The target is a PAS domain-containing protein from Ferrovibrio. Its site is a largely hydrophobic patch of helix, strand and loop residues, bordered by polar and charged side chains.

Target sequence: MGMKAAPKSLVLAQRNIATLQDFLPKVQQHGVAQFIHHVLSIHPAERLPSRRDFDPLAIPGLLSGIALATVERENGQIRLRMKVVGQDLVDASPVRLSQRYLDEVLIDLPGADIILRSRLQVVETGCAYLRKGAPSMPFTYRMMALEYVHCPLSDDGETVDHILSFFSYRRVPRNESF

Starting 70-residue minibinder: MKKKKDDDDDDDVDEKLSKYISKAFPIVMEKFPKKLENKSGSDGDVEEIIEEAIKEFIDILQFIISWERD

The two are predicted to dock like this:
């Protein structure tokens, strides 16, 4: 039998769809569930979504929690650069994130290697990543809970070239006078 | 001949910006009347709500600009 191996793009798509579907009963915050439902609704059947498949204005109420990282590959090394940083992340971060490489950001935020490692896992596996729990680094605001998802994006359907993320926070109200 | 300008990003950017403004504007304007209904009673409150609406609109546009910058 002249068996044709399933295209890599189809395998990645099926695996990522299944992963996102498996996340839904585990999600605790409504915004994260809404984001995952949206990603599933635009997910191609036979390849990973590209940046063109995702229209951020289809979910405008979630924009402030969205981030986009660019995957740059050079000489066998991967670097992640924050291309888009939603306002919730801008407000929460003690350091500037926009247009910076995450390995450089981590110099300013020791102990927060999960920020890089969680995204690198998505690059390696082509599958989304879900995290719940306490923040792993200091933020400008105190937070009760943090939940987020990282999703792979690929223009060619086989190589992850961006990481699309959504973050949801529960915050302690800010007091401008300490 | 067509290196930079005609089919480059200018026409797509203008059309996309108009589209994104048209989508973003209703979101801000839906929130604005409800905030006024809850806080209408002082000029300072209304001015603060208007300023927040303008900032939210600008934040959305800045997001779009960053998103489209390739």
């Amino acid at each position: 039998m002249g068996m044709k191996a399933a295209p890599k793009s189809l395998v990645l798509a099926q695996r990522n769809i299944a992963t996102l579907q498996d996340f839904l009963p585990k999600v605790q915050q409504h915004g994260v569930a809404q984001f995952i439902h949206h990603v599933l609704s635009i997910h191609p059947a036979e390849r990973l979504p590209s940046r063109r498949d995702f229209d951020p204005l289809a979910i405008p109420g979630l924009l402030s929690g969205i981030a986009l990282a660019t995957v740059e590959r050079e000489n066998g090394q991967i670097r992640l650069r924050m291309k888009v940083v939603g306002q919730d992340l801008v407000d929460a971060s003690p350091v500037r994130l926009s247009q910076r490489y995450l390995d450089e950001v981590l110099i300013d935020l020791p102990g927060a290697d999960i920020i890089l490692r969680s995204r690198l896992q998505v690059v390696e596996t082509g599958c989304a990543y879900l995290r719940k729990g306490a923040p792993s680094m200091p933020f400008t605001y105190r937070m009760m809970a943090l939940e987020y998802v990282h999703c792979p994006l690929s223009d060619d359907g086989e190589t992850v070239d961006h990481i699309l993320s959504f973050f949801s926070y529960r915050r302690v109200p800010r007091n401008e006078s300490f | 001949m067509k290196k930079k300008k005609d089919d480059d990003d200018d026409d797509d950017v203008d059309e996309k910006l108009s589209k994104y403004i048209s989508k973003a504007f209703p979101i801000v304007m839906e929130k604005f009347p409800k905030k006024l209904e809850n806080k209408s009673g002082s000029d300072g409150d209304v001015e603060e709500i208007i300023e927040e609406a303008i900032k939210e609109f600008i934040d959305i546009l800045q997001f779009i600009i960053s998103w489209e910058r390739d």

All structures and outcomes here are computed predictions, with no experimental confirmation. Each variant is made from the parent sequence, the best design so far. Residues belong to the binder unless assigned to the target.

Does the I60L+F63W+D70G variant lose or gain affinity relative to the parent sequence? It is predicted to lose affinity. In the second helix, Ile60 and Phe63 originally meet target Leu63, and Phe63 also reaches target Pro56, Ile66 and Val84. Terminal Asp70 only grazes target Lys83. Tryptophan may be too bulky, but the variant cannot be placed reliably, so the cause stays uncertain.

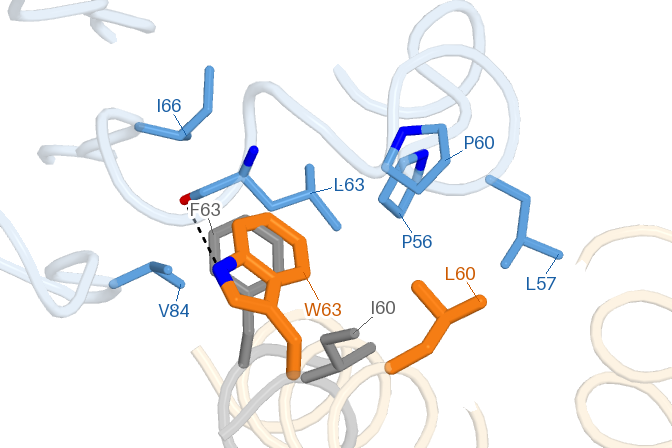
F63W and I60L near target Pro56, Leu63, Ile66 and Val84, with old side chains gray, new ones orange and target residues blue. Only one of the repeated predictions is pictured each time, with dashes for its possible hydrogen bonds; the text goes by what most predictions agree on, which may be fewer bonds.

Is I27V+I60N+R69K likely to harm binding? No, it is predicted to be neutral, and the parent sequence stays. Val27, in the first helix, loses target Pro60, and Lys69 drops a backbone hydrogen bond to target Lys83. Asn60 still meets target Leu63, and new contacts, including Ala24 against target Pro60, may compensate.

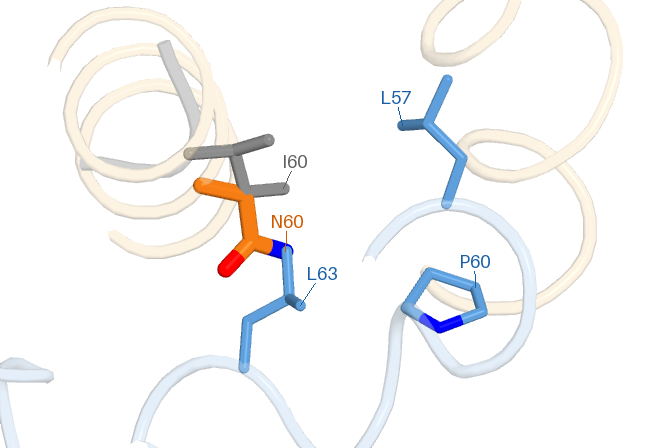
I60N beside target Leu57, Pro60 and Leu63.

Is K55N+W67L+D70W deleterious to binding? Yes, severely so in the prediction. Trp67 originally spreads across target Phe54, Pro56, Leu68, Val84 and Leu164, whereas Lys55 and Asp70 hardly reach the target. Losing the large ring is a plausible cause, though no dependable bound arrangement emerges to check this.

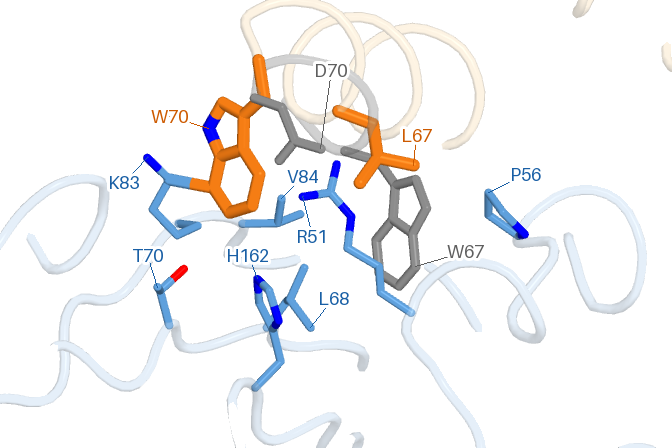
W67L and D70W with target Arg51, Pro56, Leu68, Lys83 and Val84.

Would one expect I64L+S66Q+E68V to bind less well than the parent sequence? No, better binding is expected, and all three mutations are kept. The longer Gln66 lies against target Val84 and hydrogen-bonds to the backbone of target Val85. Position 64 shifts from target Leu57 to target Pro56, while Val68 makes no lasting contact. Gln62 gains hydrogen bonds to the target backbone as Arg69 loses its own, so the benefit may be shared.

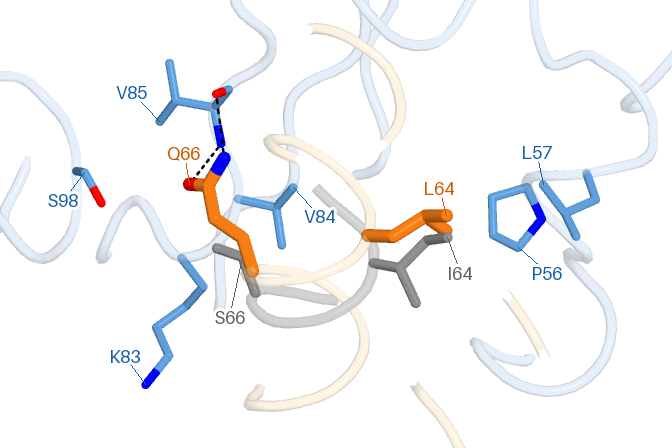
S66Q and I64L with target Pro56, Leu57, Val84 and Val85.

Should K23R+E56F+D70N go into the next round? Yes, it boosts predicted binding and joins the parent sequence. Phe56 covers target Pro60 and Gly61, where glutamate had no stable contact, probably burying more nonpolar surface. Arg23 forms a salt bridge with target Asp55. Asn70 trades salt bridges with target Arg51 and Lys83 for hydrogen bonds to both and to target Gln99.

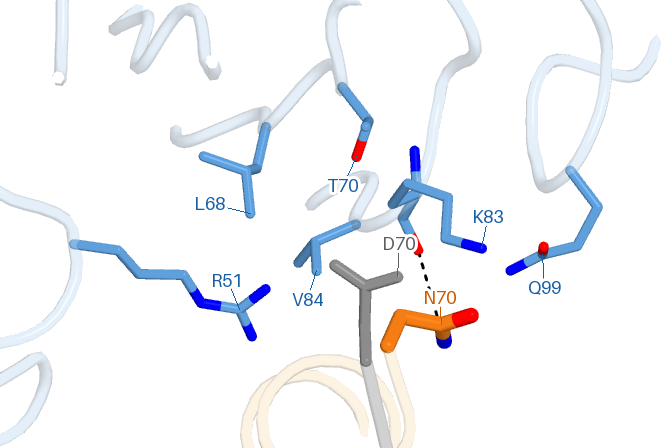
D70N among target Arg51, Lys83 and Gln99.

Would R23K+I60V+Q66K hurt how the binder sticks? Yes, it is predicted to hurt. Lys23 preserves the salt bridge, but the shorter Val60 only skims target Leu63. Lys66 keeps the hydrogen bond while leaving target Val84. Thinner nonpolar contact seems the likeliest cost.

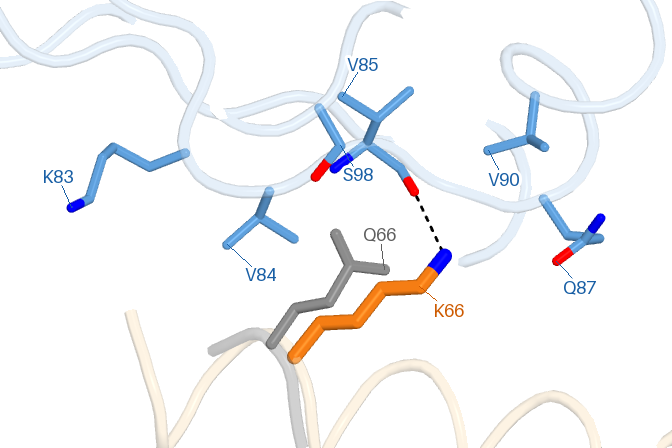
Q66K near target Lys83, Val84 and Val85.

Does A24V+F56D+F63Q gain or lose affinity? It loses a great deal of predicted affinity. Val24 still meets target Leu57, but Asp56 abandons target Pro60 and Gly61, and Gln63 merely brushes the site. Two aromatic rings give way to polar groups, which presumably suit this greasy surface poorly.

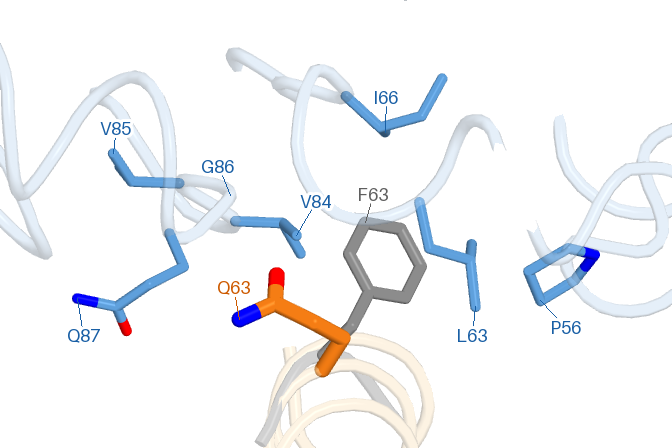
F63Q with target Pro56, Leu63, Ile66 and Val84.

Is K35M+A53V likely to be harmful? No, it is predicted to be beneficial, and both mutations are carried forward. Neither position 35 in the first helix nor 53 in the second holds a target contact before or after, so contacts do not explain the gain. The more hydrophobic side chains might steady the binder's own fold.

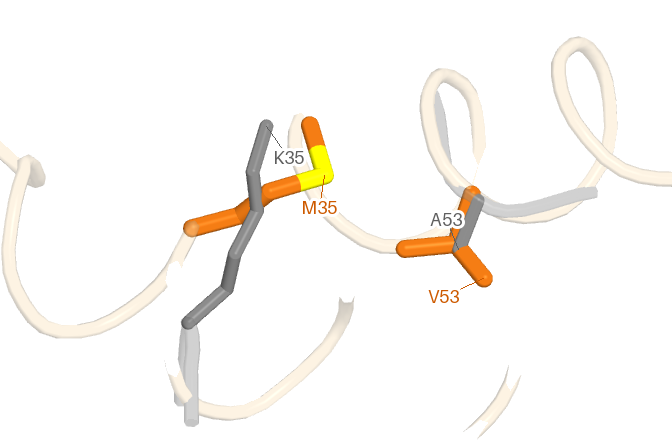
K35M and A53V, with no target residue close enough to draw.

Is I27Y+F63W+Q66Y deleterious? Yes, the computed loss is large. Trp63 keeps phenylalanine's partners and adds hydrogen bonds to the target backbone, and Tyr27 retains target Pro60. However, Tyr66 loses the bond to target Val85, and Phe56, Ile60 and Trp67 all give up contact. The larger rings may push their neighbors out of place.

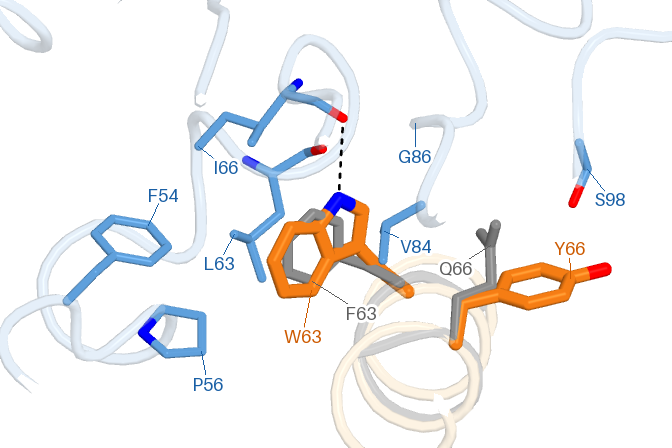
F63W and Q66Y with target Pro56, Leu63, Ile66 and Val84.

Would one anticipate weaker binding from Y20W+W67F? No, comparable binding is expected, and the parent sequence stands. Phe67 loses target Val84 and Leu164 but holds target Arg51, Phe54, Pro56 and Leu68. In the first helix, Trp20 keeps target Pro56 and Leu57 and adds target Asp55. A smaller aromatic ring at 67 may suffice, or Trp20 may offset its cost.

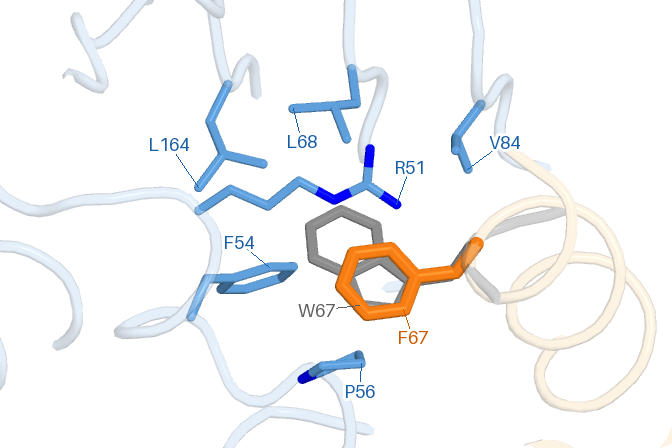
W67F with target Phe54, Pro56, Leu68, Val84 and Leu164.

Should D59S+I60L+W67H be carried forward? No, it undermines predicted binding. The smaller, more polar His67 loses target Leu68, Val84 and Leu164, and Ser59 withdraws from target Ser64 and Gln87. Leu60 extends to target Leu57 and Pro60, apparently without making up the difference.

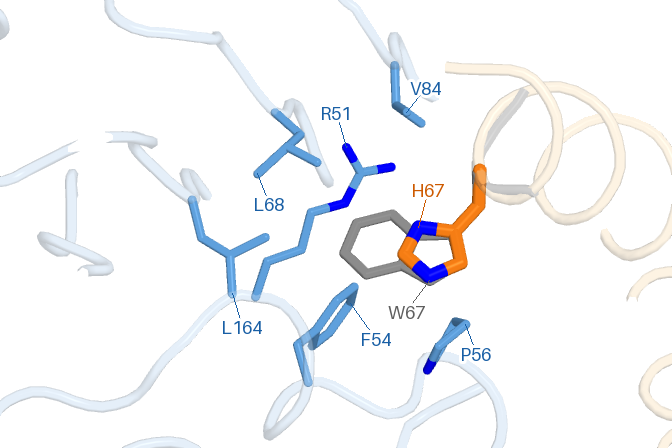
W67H with target Arg51, Phe54, Pro56 and Leu68.

Would R23K+F56R+D59L hurt the binder's grip? Yes, it is predicted to hurt badly. Arg56 leaves target Pro60 and Gly61, Leu59 loses target Ser64, and Lys23 lacks the salt bridge to target Asp55. Lysine makes that bridge in other designs, so its loss here may follow from the accompanying mutations.

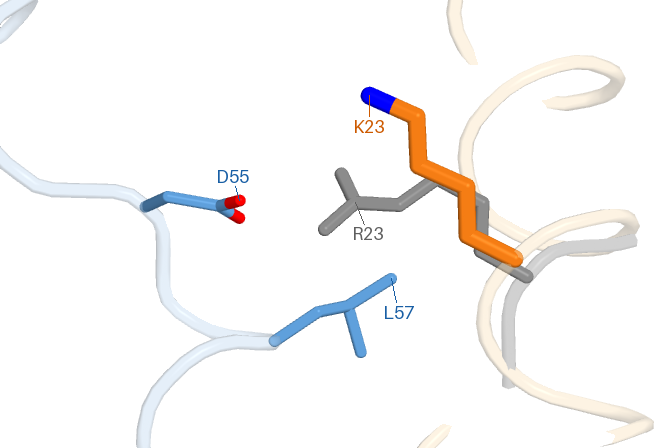
R23K beside target Asp55 and Leu57.

Does K2R+A24L+Q62N lose or gain affinity? Neither is predicted, so it is not adopted. Position 2 stays off the interface, and Leu24 only grazes target Leu57. The shorter Asn62 loses the hydrogen bonds to the backbone of target Val85 and Gln87, suggesting that these are dispensable.

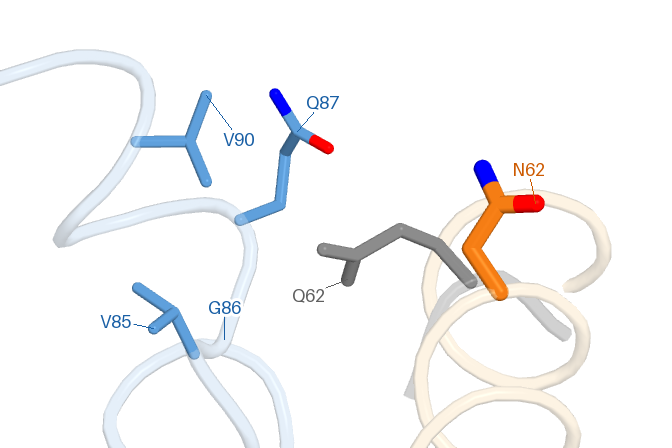
Q62N near target Val85, Gly86 and Gln87.

Is R23L+Q62L+W67M likely to harm binding? Yes, harm is predicted. Leucine can make neither Arg23's salt bridge nor Gln62's side-chain hydrogen bonds. Met67 retains target Phe54 and Val84 but loses target Pro56, Leu68 and Leu164, probably because a flexible chain covers less than a broad ring.

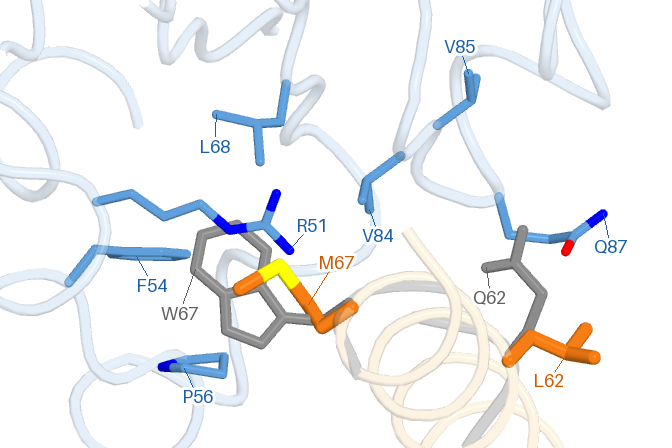
W67M and Q62L with target Phe54, Pro56, Val84 and Gln87.

Is Y20K+D59E deleterious? Yes, according to the prediction. Tyr20 rests against target Pro56 and Leu57, whereas Lys20 only brushes the latter. Glu59 keeps aspartate's charge yet loses target Ser64 and Gln87, hinting that length matters there. Ile60 and Leu64 also lose contacts.

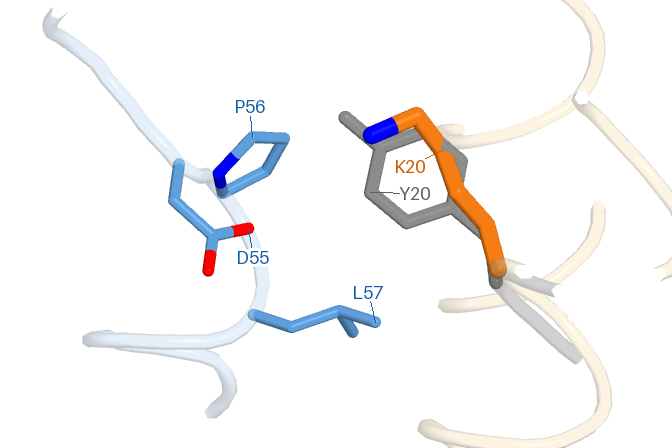
Y20K beside target Asp55, Pro56 and Leu57.

Would one expect F56L+F63Y+Q66M to bind less well? Yes, weaker binding is expected. Leu56 fails to hold target Pro60 and Gly61. Tyr63 gains a hydrogen bond to the backbone of target Ile66 but leaves target Pro56. Met66 stays against target Val84 but lacks the amide that bonds to target Val85. Any of these losses could contribute.

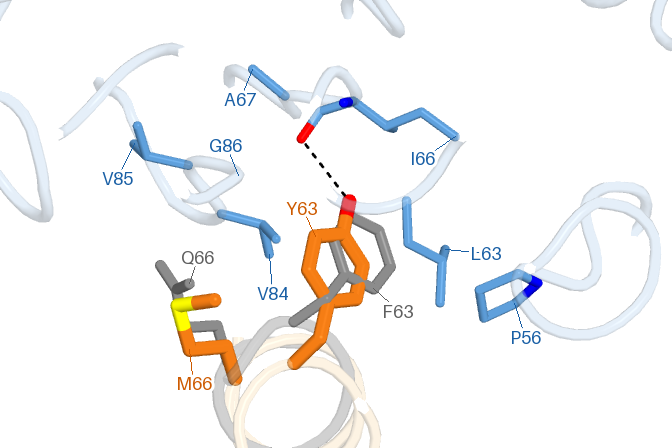
F63Y and Q66M with target Pro56, Ile66, Val84 and Val85.

Should F25K+K31R+I58A go into the next round? It is optional, since predicted binding is about the same, and the parent sequence is retained. None of these helical positions engages the target steadily before or after, which may explain their tolerance.

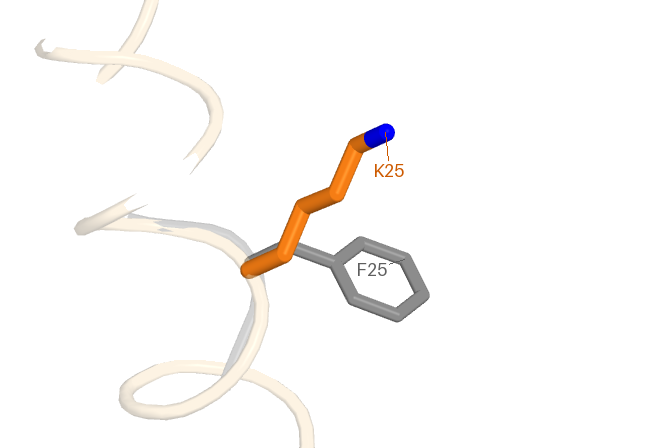
F25K, with no target residue near enough to draw.

Would I60H+L64M+Q66M hurt how the binder sticks? Yes, a large loss is predicted. His60 keeps target Leu63 and adds a hydrogen bond to the backbone of target Pro60, while Met64 keeps leucine's partners. But Met66 again lacks the bond to target Val85, and Tyr20 and Phe56 slip off target Pro56 and Pro60, respectively. The helices may sit less snugly overall.

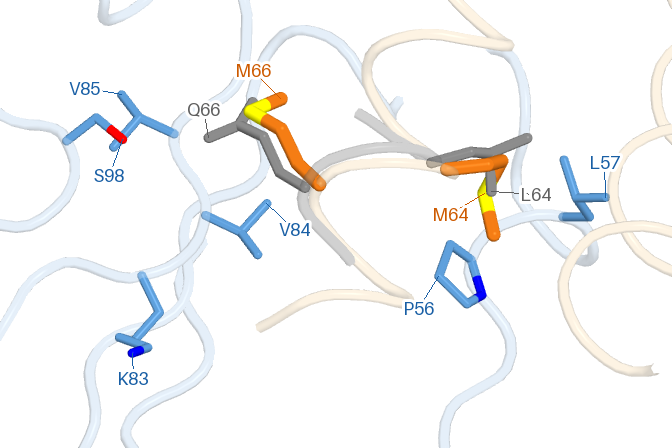
Q66M and L64M with target Pro56, Leu57, Val84 and Val85.

The best design overall carries K23R+K35M+A53V+E56F+I64L+S66Q+E68V+D70N. It is predicted to bind far better than the starting design, with a confidently modelled interface.

Final sequence: MKKKKDDDDDDDVDEKLSKYISRAFPIVMEKFPKMLENKSGSDGDVEEIIEEVIKFFIDILQFLIQWVRN

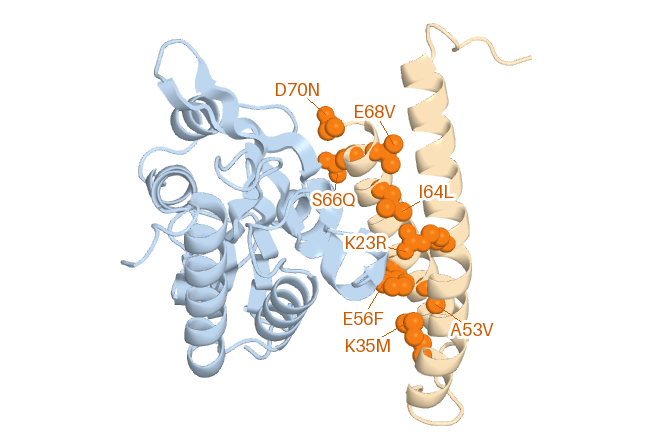
The final complex, with the target pale blue, the binder pale orange and side chains that differ from the start as orange spheres.

The predictions favor a second helix that presents aromatic rings: Phe56 over target Pro60 and Gly61, Phe63 against target Pro56, Leu63, Ile66 and Val84, and Trp67, or possibly phenylalanine, by target Phe54 and Leu68. Ile60 and Leu64 fill in between, while Tyr20 from the first helix covers target Pro56 and Leu57. Around this core, they favor Gln66 bonding to the backbone of target Val85, a positive residue at 23 facing target Asp55, Asp59 beside target Ser64 and Gln87, and a hydrogen-bonding Asn70. Met35 and Val53 appear to help indirectly.

Because the mutations come in groups, these preferences are inferences. The predictions argue against replacing Phe56 or Phe63, even with a larger ring at 63, against leucine, histidine or methionine at 67, and against giving up Gln66. An extra hydrogen bond does not appear to rescue a design whose surrounding hydrophobic contacts come loose.